Target, an immunity protein 63 domain-containing protein from Clostridia: MISFKQNEYNKILNEINKKLSTCGYTIDDLFFHHLHFDIKFTDPFGVYIAIEKQSYIVYYLNIHGVENKETFSTREELIFQIIWDGVVNYTLQTYKNNYRKAALDLLRKIDINYYNRIVSRKSLSL

Starting antibody Fv: VH: QVQLVQSGAEVAKPGTSVKLSCKASGYTFTDYFIQWVKQRPGQGLEWIGTILPQSFYRGYAQKFQGKATLTADKSSKTVYMHLSSLASEDSAVYYCARSDLLEDDSFDYWGQGTSVTVSS VL: DIVMTQSHLSMSTSLGDPVSITCKASQDISNELAWYQQKPGQSPRRLIYSASNRAIGVPDRFTGSGAGTDFTFTISSVQAEDLAVYYCQQYNDLPTTFGGGTKLEIK

Computed backbone of the complex, before any changes:
């Protein structure tokens, strides 16, 4: 018997990993095993996906507790943010030079619409 | 209009700590690194570290590992720098500055600076 | 760490004259270099990035050139408001590092 929350967590994880599978990654690869579900905050470097009152929430932790909290109205917006966070985190830690190009190239392979959203934000930065 | 507004001057005793803030406005806070720079009186510029509010990424110069800790609060668009175990050499002006995640790693906008004085 | 060297601590010039400030990197940094202006009591202001690109709102008299290890910042006709300390910065590799600064003075 799977609760509503657990069913939603499974959908989120499955959708993310399906998008990443064409590049040979899992979400754990991008987050170095620091991505978690629900509110059992045991990892002081963790990023936690939670569901509260039909809102999707991401908690960012540090050694002092919850550093930041971000709320999303849809699963689709949460997944976009998590994939971009993961791509940026992975490429910043993996590539000394050209991490910016590596991040954009990887995002394009994962989802062309995500890539287009990021590039259009860049053109509107000023 | 892009702005980085830093907290007010600090006077502290040796061995204590201080928490400085840098509040951003006029841009998409999560798309940019916030950089921290130290400048002792009459001295040049020294990079402390960087934070990307979008992610859990934090980078520090080795000299500042354990001395400085960077955190962000996305809801208030504010970055904090905690300086621990203050000593006389920590007396300086501390700047926050912004760099673009997607374009160029140079520092395009700077805060006004926060003076920290450690008095024995 | 990449060491950035500005060989002159200060330089004197006359209003309307050109001036060039040099910066040398201890290793190849491609074009990943910026120039900053810091007036007394003020925070730094970016003038040049990517070795030769002027930042938005920076007058045409400010130019940058160079690549690899040797970089030059030039003011073609010095104005009174240009009196400041000028710093170069490499951002090719972490930690990002600054030159020691060159103070521009008028005779």
């Amino acid at each position: 018997m799977i609760s509503f929350k657990q069913n939603e967590y499974n959908k989120i994880l499955n959708e993310i990993n399906k998008k990443l599978s064409t590049c040979g990654y899992t979400i754990d690869d991008l987050f170095f095993h620091h991505l978690h579900f629900d509110i059992k905050f045991t990892d002081p470097f963790g990023v936690y996906i939670a569901i509260e009152k039909q809102s999707y929430i991401v908690y960012y932790l540090n050694i002092h507790g919850v550093e930041n909290k971000e709320t999303f109205s849809t699963r689709e917006e949460l997944i976009f943010q998590i994939i971009w966070d993961g791509v940026v985190n992975y490429t910043l830690q993996t590539y000394k030079n050209n991490y910016r190009k590596a991040a954009l190239d990887l995002l394009r392979k994962i989802d062309i619409n995500y890539y287009n959203r990021i590039v259009s934000r860049k053109s509107l930065s000023l | 209009q892009v702005q980085l507004v830093q907290s007010g001057a600090e006077v502290a005793k040796p061995g204590t700590s201080v928490k400085l803030s840098c509040k951003a406005s006029g841009y998409t806070f999560t798309d940019y690194f916030i950089q921290w720079v130290k400048q002792r009186p009459g001295q040049g510029l020294e990079w402390i570290g960087t934070i990307l509010p979008q992610s859990f990424y934090r980078g520090y110069a080795q000299k500042f590992q354990g001395k400085a800790t960077l955190t962000a609060d996305k809801s208030s668009k504010t970055v904090y720098m905690h300086l621990s175990s203050l000593a006389s050499e920590d007396s300086a002006v501390y700047y926050c500055a912004r760099s673009d995640l997607l374009e160029d790693d140079s520092f395009d906008y700077w805060g006004q600076g926060t003076s920290v004085t450690v008095s024995s | 760490d990449i060491v950035m060297t500005q060989s002159h601590l200060s330089m004197s010039t006359s209003l309307g004259d050109p001036v060039s400030i040099t910066c040398k990197a201890s290793q190849d940094i491609s074009n990943e270099l910026a120039w900053y202006q810091q007036k007394p009591g003020q925070s730094p202001r970016r003038l040049i990035y990517s070795a030769s690109n002027r930042a938005i709102g920076v007058p045409d008299r400010f130019t940058g050139s160079g690549a690899g290890t040797d970089f030059t910042f030039t003011i073609s006709s010095v104005q009174a408001e240009d009196l400041a300390v000028y710093y170069c910065q490499q951002y090719n590799d972490l930690p990002t590092t600054f030159g020691g600064g060159t103070k521009l003075e008028i005779k």

Each chain is numbered sequentially, and residues not marked heavy-chain or light-chain belong to the target. The site is largely helical. Heavy-chain CDR-H3 lies against W84, V88, Y99 and R100, while CDR-H1 reaches L92 and R121. CDR-H2 and the nearby framework span from D85 to the strand residues E67, N68 and E70. All structures and binding outcomes here are computed predictions, not measurements.

## Mutant 1

Heavy-chain D31->S and D105->N replace aspartates that form salt bridges with R121 and R100, respectively. D105 also hydrogen-bonds to Y99. Relative to the start, the predicted interaction is weaker, with no reliable placement. Lost charge pairing is a plausible cause, though neither change is isolated.

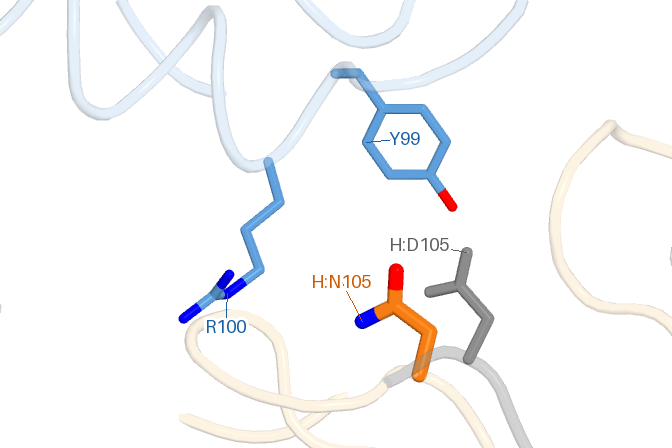
Heavy-chain D105->N beside Y99 and R100, with the old side chain gray, the new one orange and target residues blue. Dashes in these pictures mark polar contacts in a single prediction; only those that persist from model to model count as bonds in the text.

## Mutant 2

Heavy-chain Y32->L and Y109->L accompany light-chain N92->R. Of the old residues, the first hydrogen-bonds to S125, the second has no steady contact, and the third grazes N97. The mutant is predicted to bind better and becomes the best design so far.

The new side chains make little contact. Elsewhere, heavy-chain D31 gains a hydrogen bond to W84 and heavy-chain L101 packs against Y99, while heavy-chain Q54 loses its bonds to W84 and D85. No single change can take the credit.

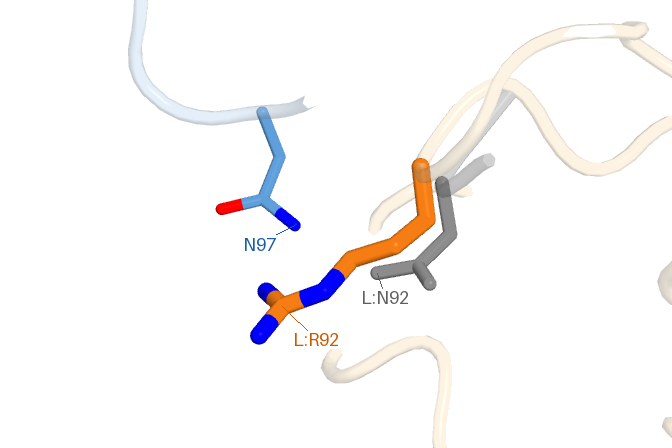
Light-chain N92->R beside N97.

## Mutant 3

Heavy-chain Q54->W alters a CDR-H2 residue now lightly touching Y60, Q81, W84 and D85. Binding is expected to decrease sharply, and the modelled complex is uncertain. The large indole may not fit this partly polar spot.

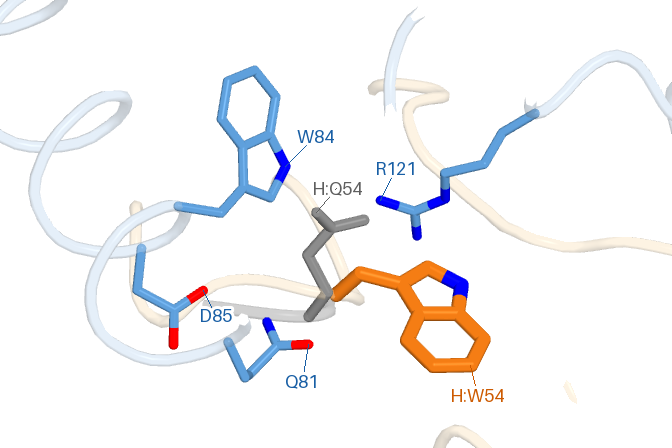
Heavy-chain Q54->W with Q81, W84, D85 and R121.

## Mutant 4

Heavy-chain L102->M replaces a CDR-H3 leucine resting against W84, I118 and R121. This is a much weaker predicted binder, with no dependable pose. Both residues are hydrophobic, so leucine's branched shape may be what matters.

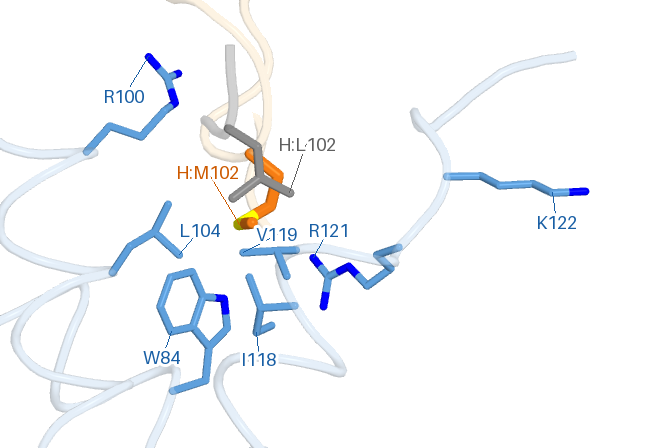
Heavy-chain L102->M among target residues including W84, I118 and R121.

## Mutant 5

Heavy-chain G26->M adds a side chain where CDR-H1 just brushes S125. Predicted binding is essentially unchanged, and glycine stays. The methionine finds no lasting contact, probably because it lies outside the interface.

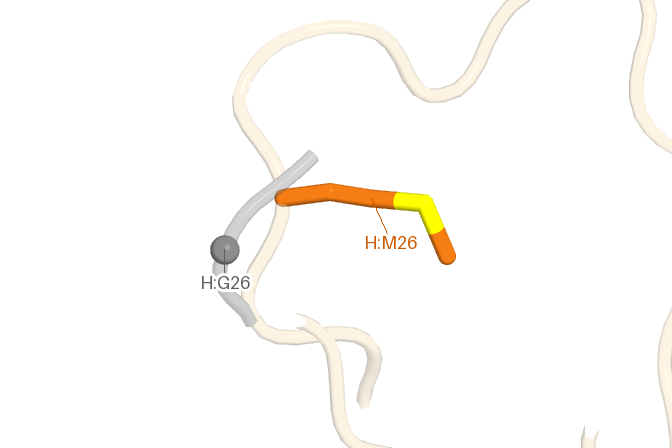
Heavy-chain G26->M, with no target residue close enough to draw.

## Mutant 6

Heavy-chain T28->S and F33->M both fall in CDR-H1. The threonine has no steady contact, while the phenylalanine packs against L92 and Y99. The prediction is a setback.

The serine only skims S125, and the methionine hardly reaches L92 and Y99. Heavy-chain L101 also loses its packing with W84, as does heavy-chain D105 with Y99. The ring may support this whole cluster, although the two changes are not separated.

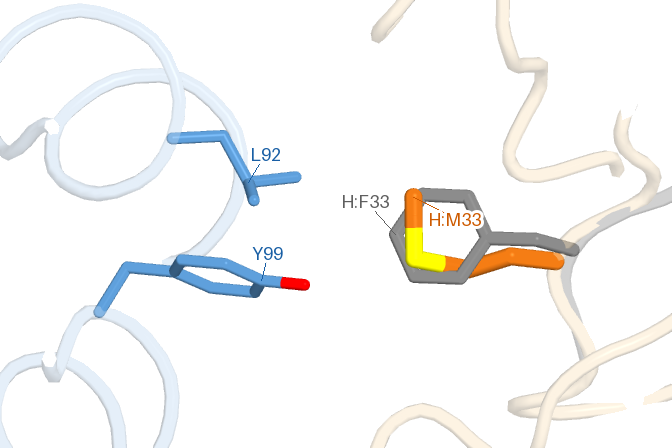
Heavy-chain F33->M with L92 and Y99.

## Mutant 7

Light-chain L94->K changes a CDR-L3 residue with no consistent target contact. It makes the predicted interaction much stronger and is carried forward.

The lysine hydrogen-bonds to the backbone of L92 and Y95, and its own backbone bonds to that of K96. A helix gives way to a loop here, and such places often expose carbonyl oxygens. A long side chain ending in an amine likely suits them, whereas leucine's cannot donate a hydrogen bond.

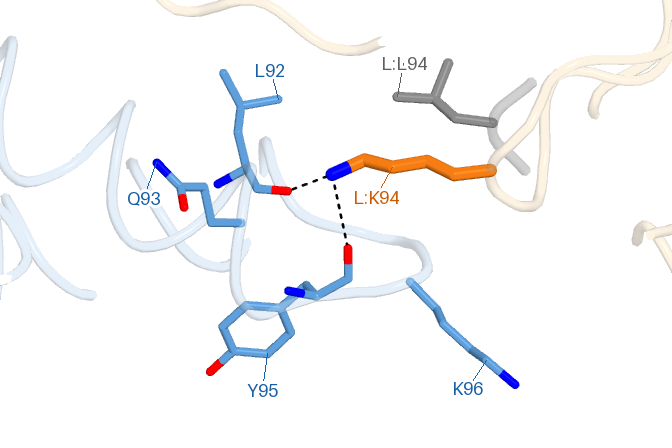
Light-chain L94->K with L92, Q93, Y95 and K96.

## Mutant 8

Light-chain D93->E lengthens an acid that hydrogen-bonds to N97. The mutant is predicted to bind about equally and is not kept. Glutamate trades the bond for packing against K96, apparently an even exchange.

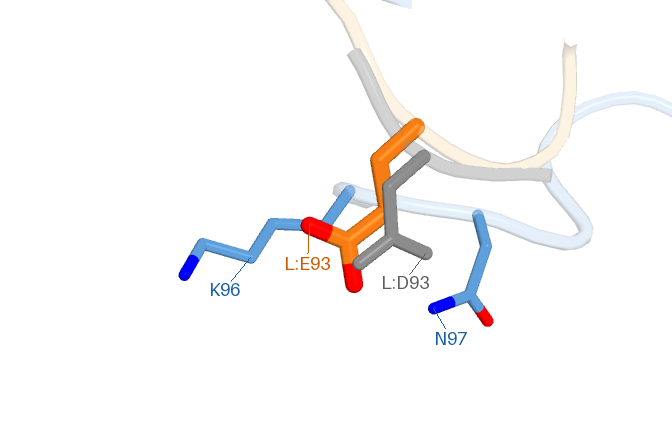
Light-chain D93->E with K96 and N97.

## Mutant 9

Light-chain R92->N restores the starting residue in place of an arginine lying against N97. Binding is expected to stay level, so arginine remains for now. Asparagine only grazes K96 and N97, suggesting that the arginine's contact adds little.

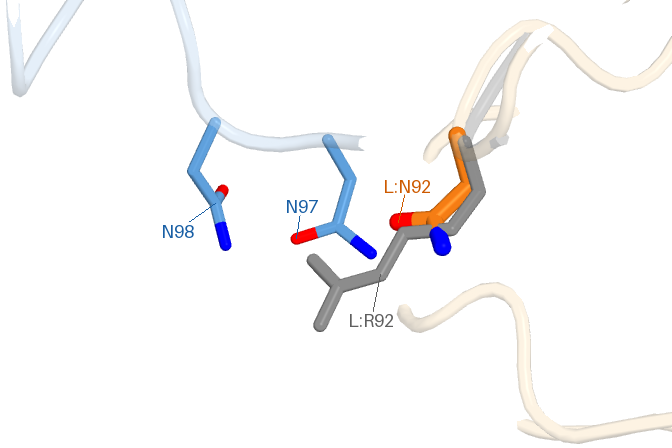
Light-chain R92->N with N97 and N98.

## Mutant 10

Heavy-chain L101->E and D105->E alter CDR-H3. The leucine packs against W84, V88 and Y99, with a backbone hydrogen bond to R100. The aspartate bonds to and packs against Y99 and pairs with R100. This is a far weaker binder in the prediction, and its placement is unreliable.

Burying a charge in the hydrophobic patch is probably costly, but the longer acid may also disturb the salt bridge.

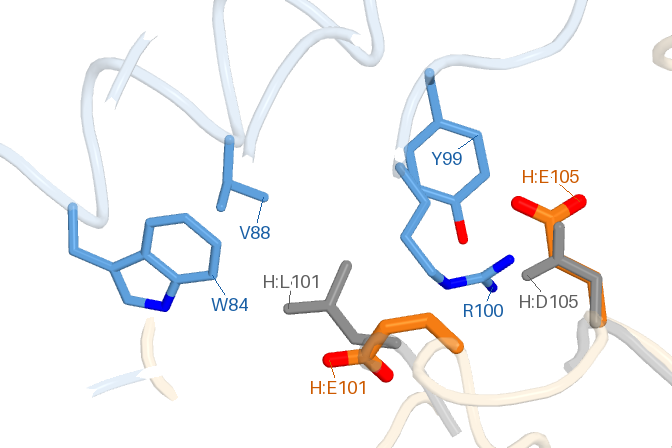
Heavy-chain L101->E and D105->E, laid onto the earlier design's pose, with W84, V88, Y99 and R100.

## Mutant 11

Heavy-chain S55->G and light-chain R92->N replace residues that lie against D85 and N97, respectively. Predicted binding increases, and both changes are kept.

Glycine lightly touches Y60 and D85, asparagine skims K96, N97 and N98, and heavy-chain F56 gains packing against D85. Since the light-chain change alone is neutral, glycine is the likely source of the gain, perhaps by letting CDR-H2 settle closer.

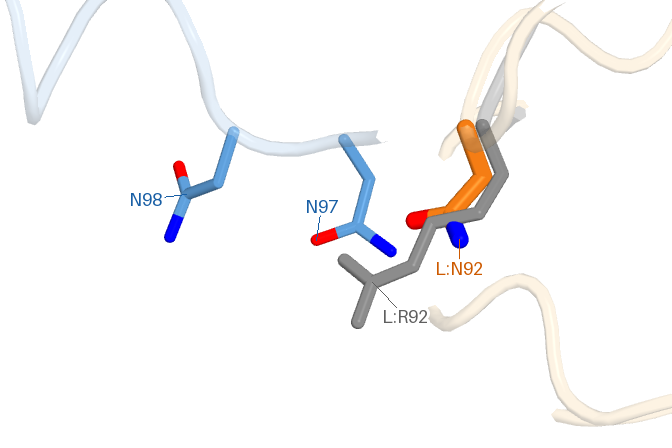
Light-chain R92->N with N97 and N98.

## Mutant 12

Heavy-chain F56->N removes a ring that contacts F31, V47, Y60, D85 and N89. The predicted result is a major setback, with no trustworthy pose. A short polar amide probably cannot cover this largely hydrophobic surface.

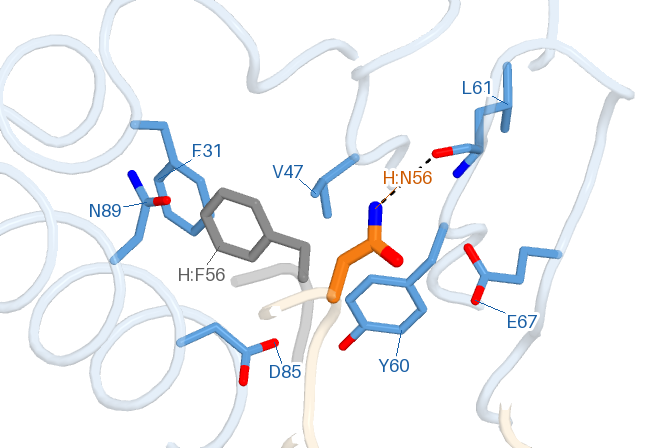
Heavy-chain F56->N among target residues including F31, V47, Y60 and N89.

## Mutant 13

Heavy-chain G55->D puts an acid where glycine brushes Y60 and D85. The modelled interaction is much weaker than in the best design so far.

The aspartate presses against D85, so repulsion between like charges is the likely cause. Heavy-chain F56 loses its D85 contact, and light-chain D93 swaps its N97 hydrogen bond for a salt bridge with K96.

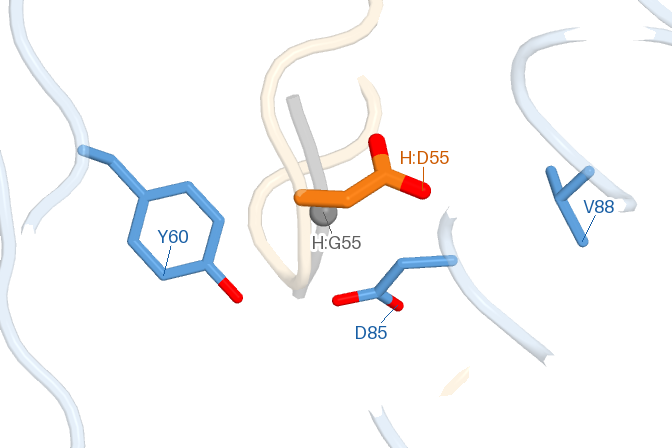
Heavy-chain G55->D with Y60, D85 and V88.

## Mutant 14

Light-chain D93->E returns, with the aspartate now touching K96 as well as bonding to N97. The mutant is predicted to bind about as well and is set aside.

Glutamate keeps both contacts and adds a salt bridge with K96, while heavy-chain T30 meets R121. These extra contacts bring no clear predicted gain, for reasons the structure leaves open.

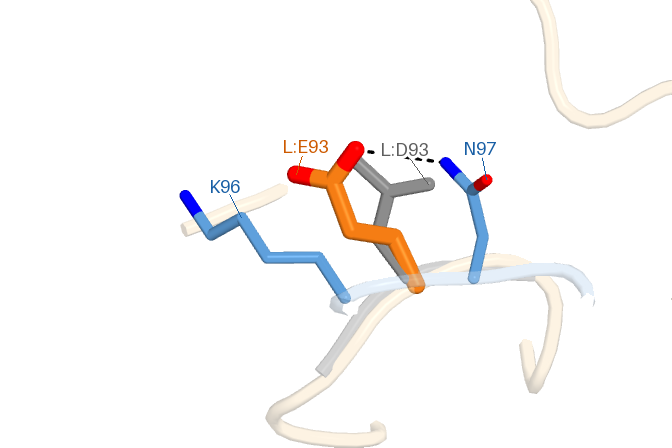
Light-chain D93->E with K96 and N97.

## Mutant 15

Heavy-chain F56->L puts a smaller hydrophobe in place of the ring against F31, V47, Y60, D85 and N89. Binding is expected to hold steady, and phenylalanine stays. Leucine retains every partner but D85, and heavy-chain T30 again meets R121. Nonpolar bulk seems to matter more here than aromaticity.

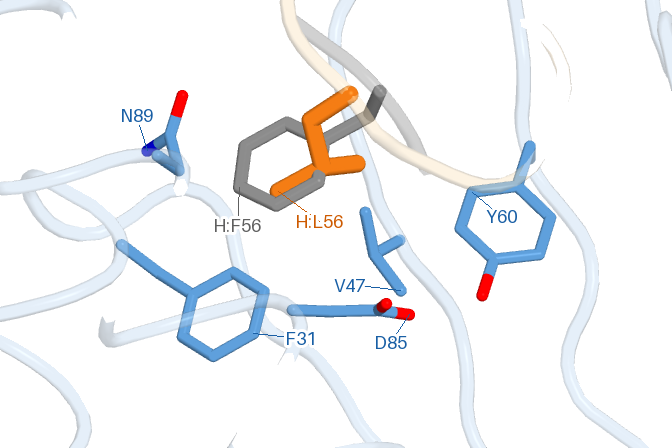
Heavy-chain F56->L with F31, V47, Y60, D85 and N89.

## Mutant 16

Heavy-chain F56->M and R58->K replace that same ring and an arginine paired with E67. The mutant is a stronger predicted binder, and both changes are kept.

Methionine keeps Y60 but leaves the ring's other partners for E67 and N68. Lysine preserves the E67 salt bridge, and heavy-chain K74 loses its packing against E70. The flexible side chains may fit the strands better, but their contributions cannot be separated.

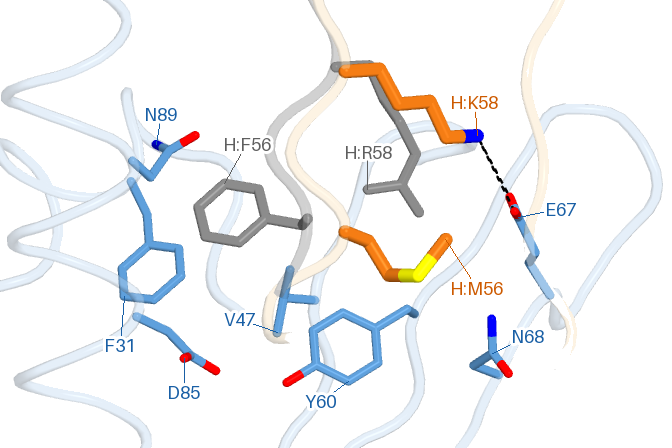
Heavy-chain F56->M and R58->K among target residues including Y60, E67 and N68.

## What the target wants

Mutant 16 is the overall best, with a confidently modelled interface and far better predicted binding than the start. It carries heavy-chain Y32->L, S55->G, F56->M, R58->K and Y109->L, plus light-chain L94->K.

Final sequence: VH: QVQLVQSGAEVAKPGTSVKLSCKASGYTFTDLFIQWVKQRPGQGLEWIGTILPQGMYKGYAQKFQGKATLTADKSSKTVYMHLSSLASEDSAVYYCARSDLLEDDSFDLWGQGTSVTVSS VL: DIVMTQSHLSMSTSLGDPVSITCKASQDISNELAWYQQKPGQSPRRLIYSASNRAIGVPDRFTGSGAGTDFTFTISSVQAEDLAVYYCQQYNDKPTTFGGGTKLEIK

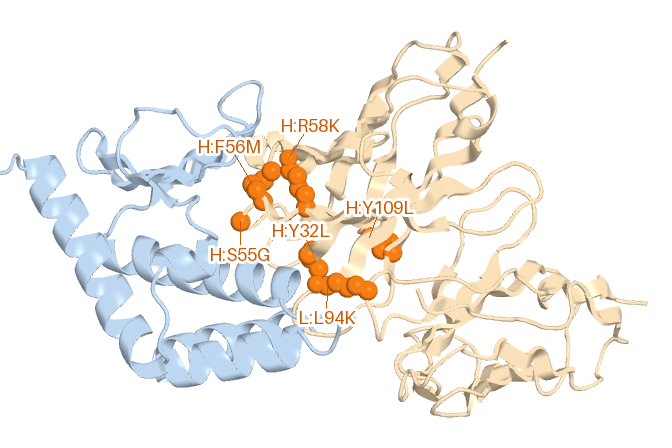
The final complex, with the target pale blue, the binder pale orange and side chains that differ from the start as orange spheres.

The predictions favor a hydrophobic center, with heavy-chain L101 and L102 against W84 and heavy-chain F33 against L92 and Y99. Around it, they favor retaining heavy-chain D31 and D105 opposite R121 and R100, and positive charges at heavy-chain 58 and 74 opposite E67 and E70. Some of these preferences rest only on paired changes or persistent contacts.

The clearest predicted gain comes from light-chain K94 bonding to the backbone at L92, Y95 and K96. Heavy-chain 55 does best as glycine, and heavy-chain 56 needs a sizeable nonpolar side chain. Light-chain 92 accepts asparagine or arginine, and light-chain 93 takes either acid.

In the heavy chain, the predictions argue against tryptophan at 54, an acid at 55 beside D85, a small polar residue at 56, methionine at 102, and paired glutamates at 101 and 105.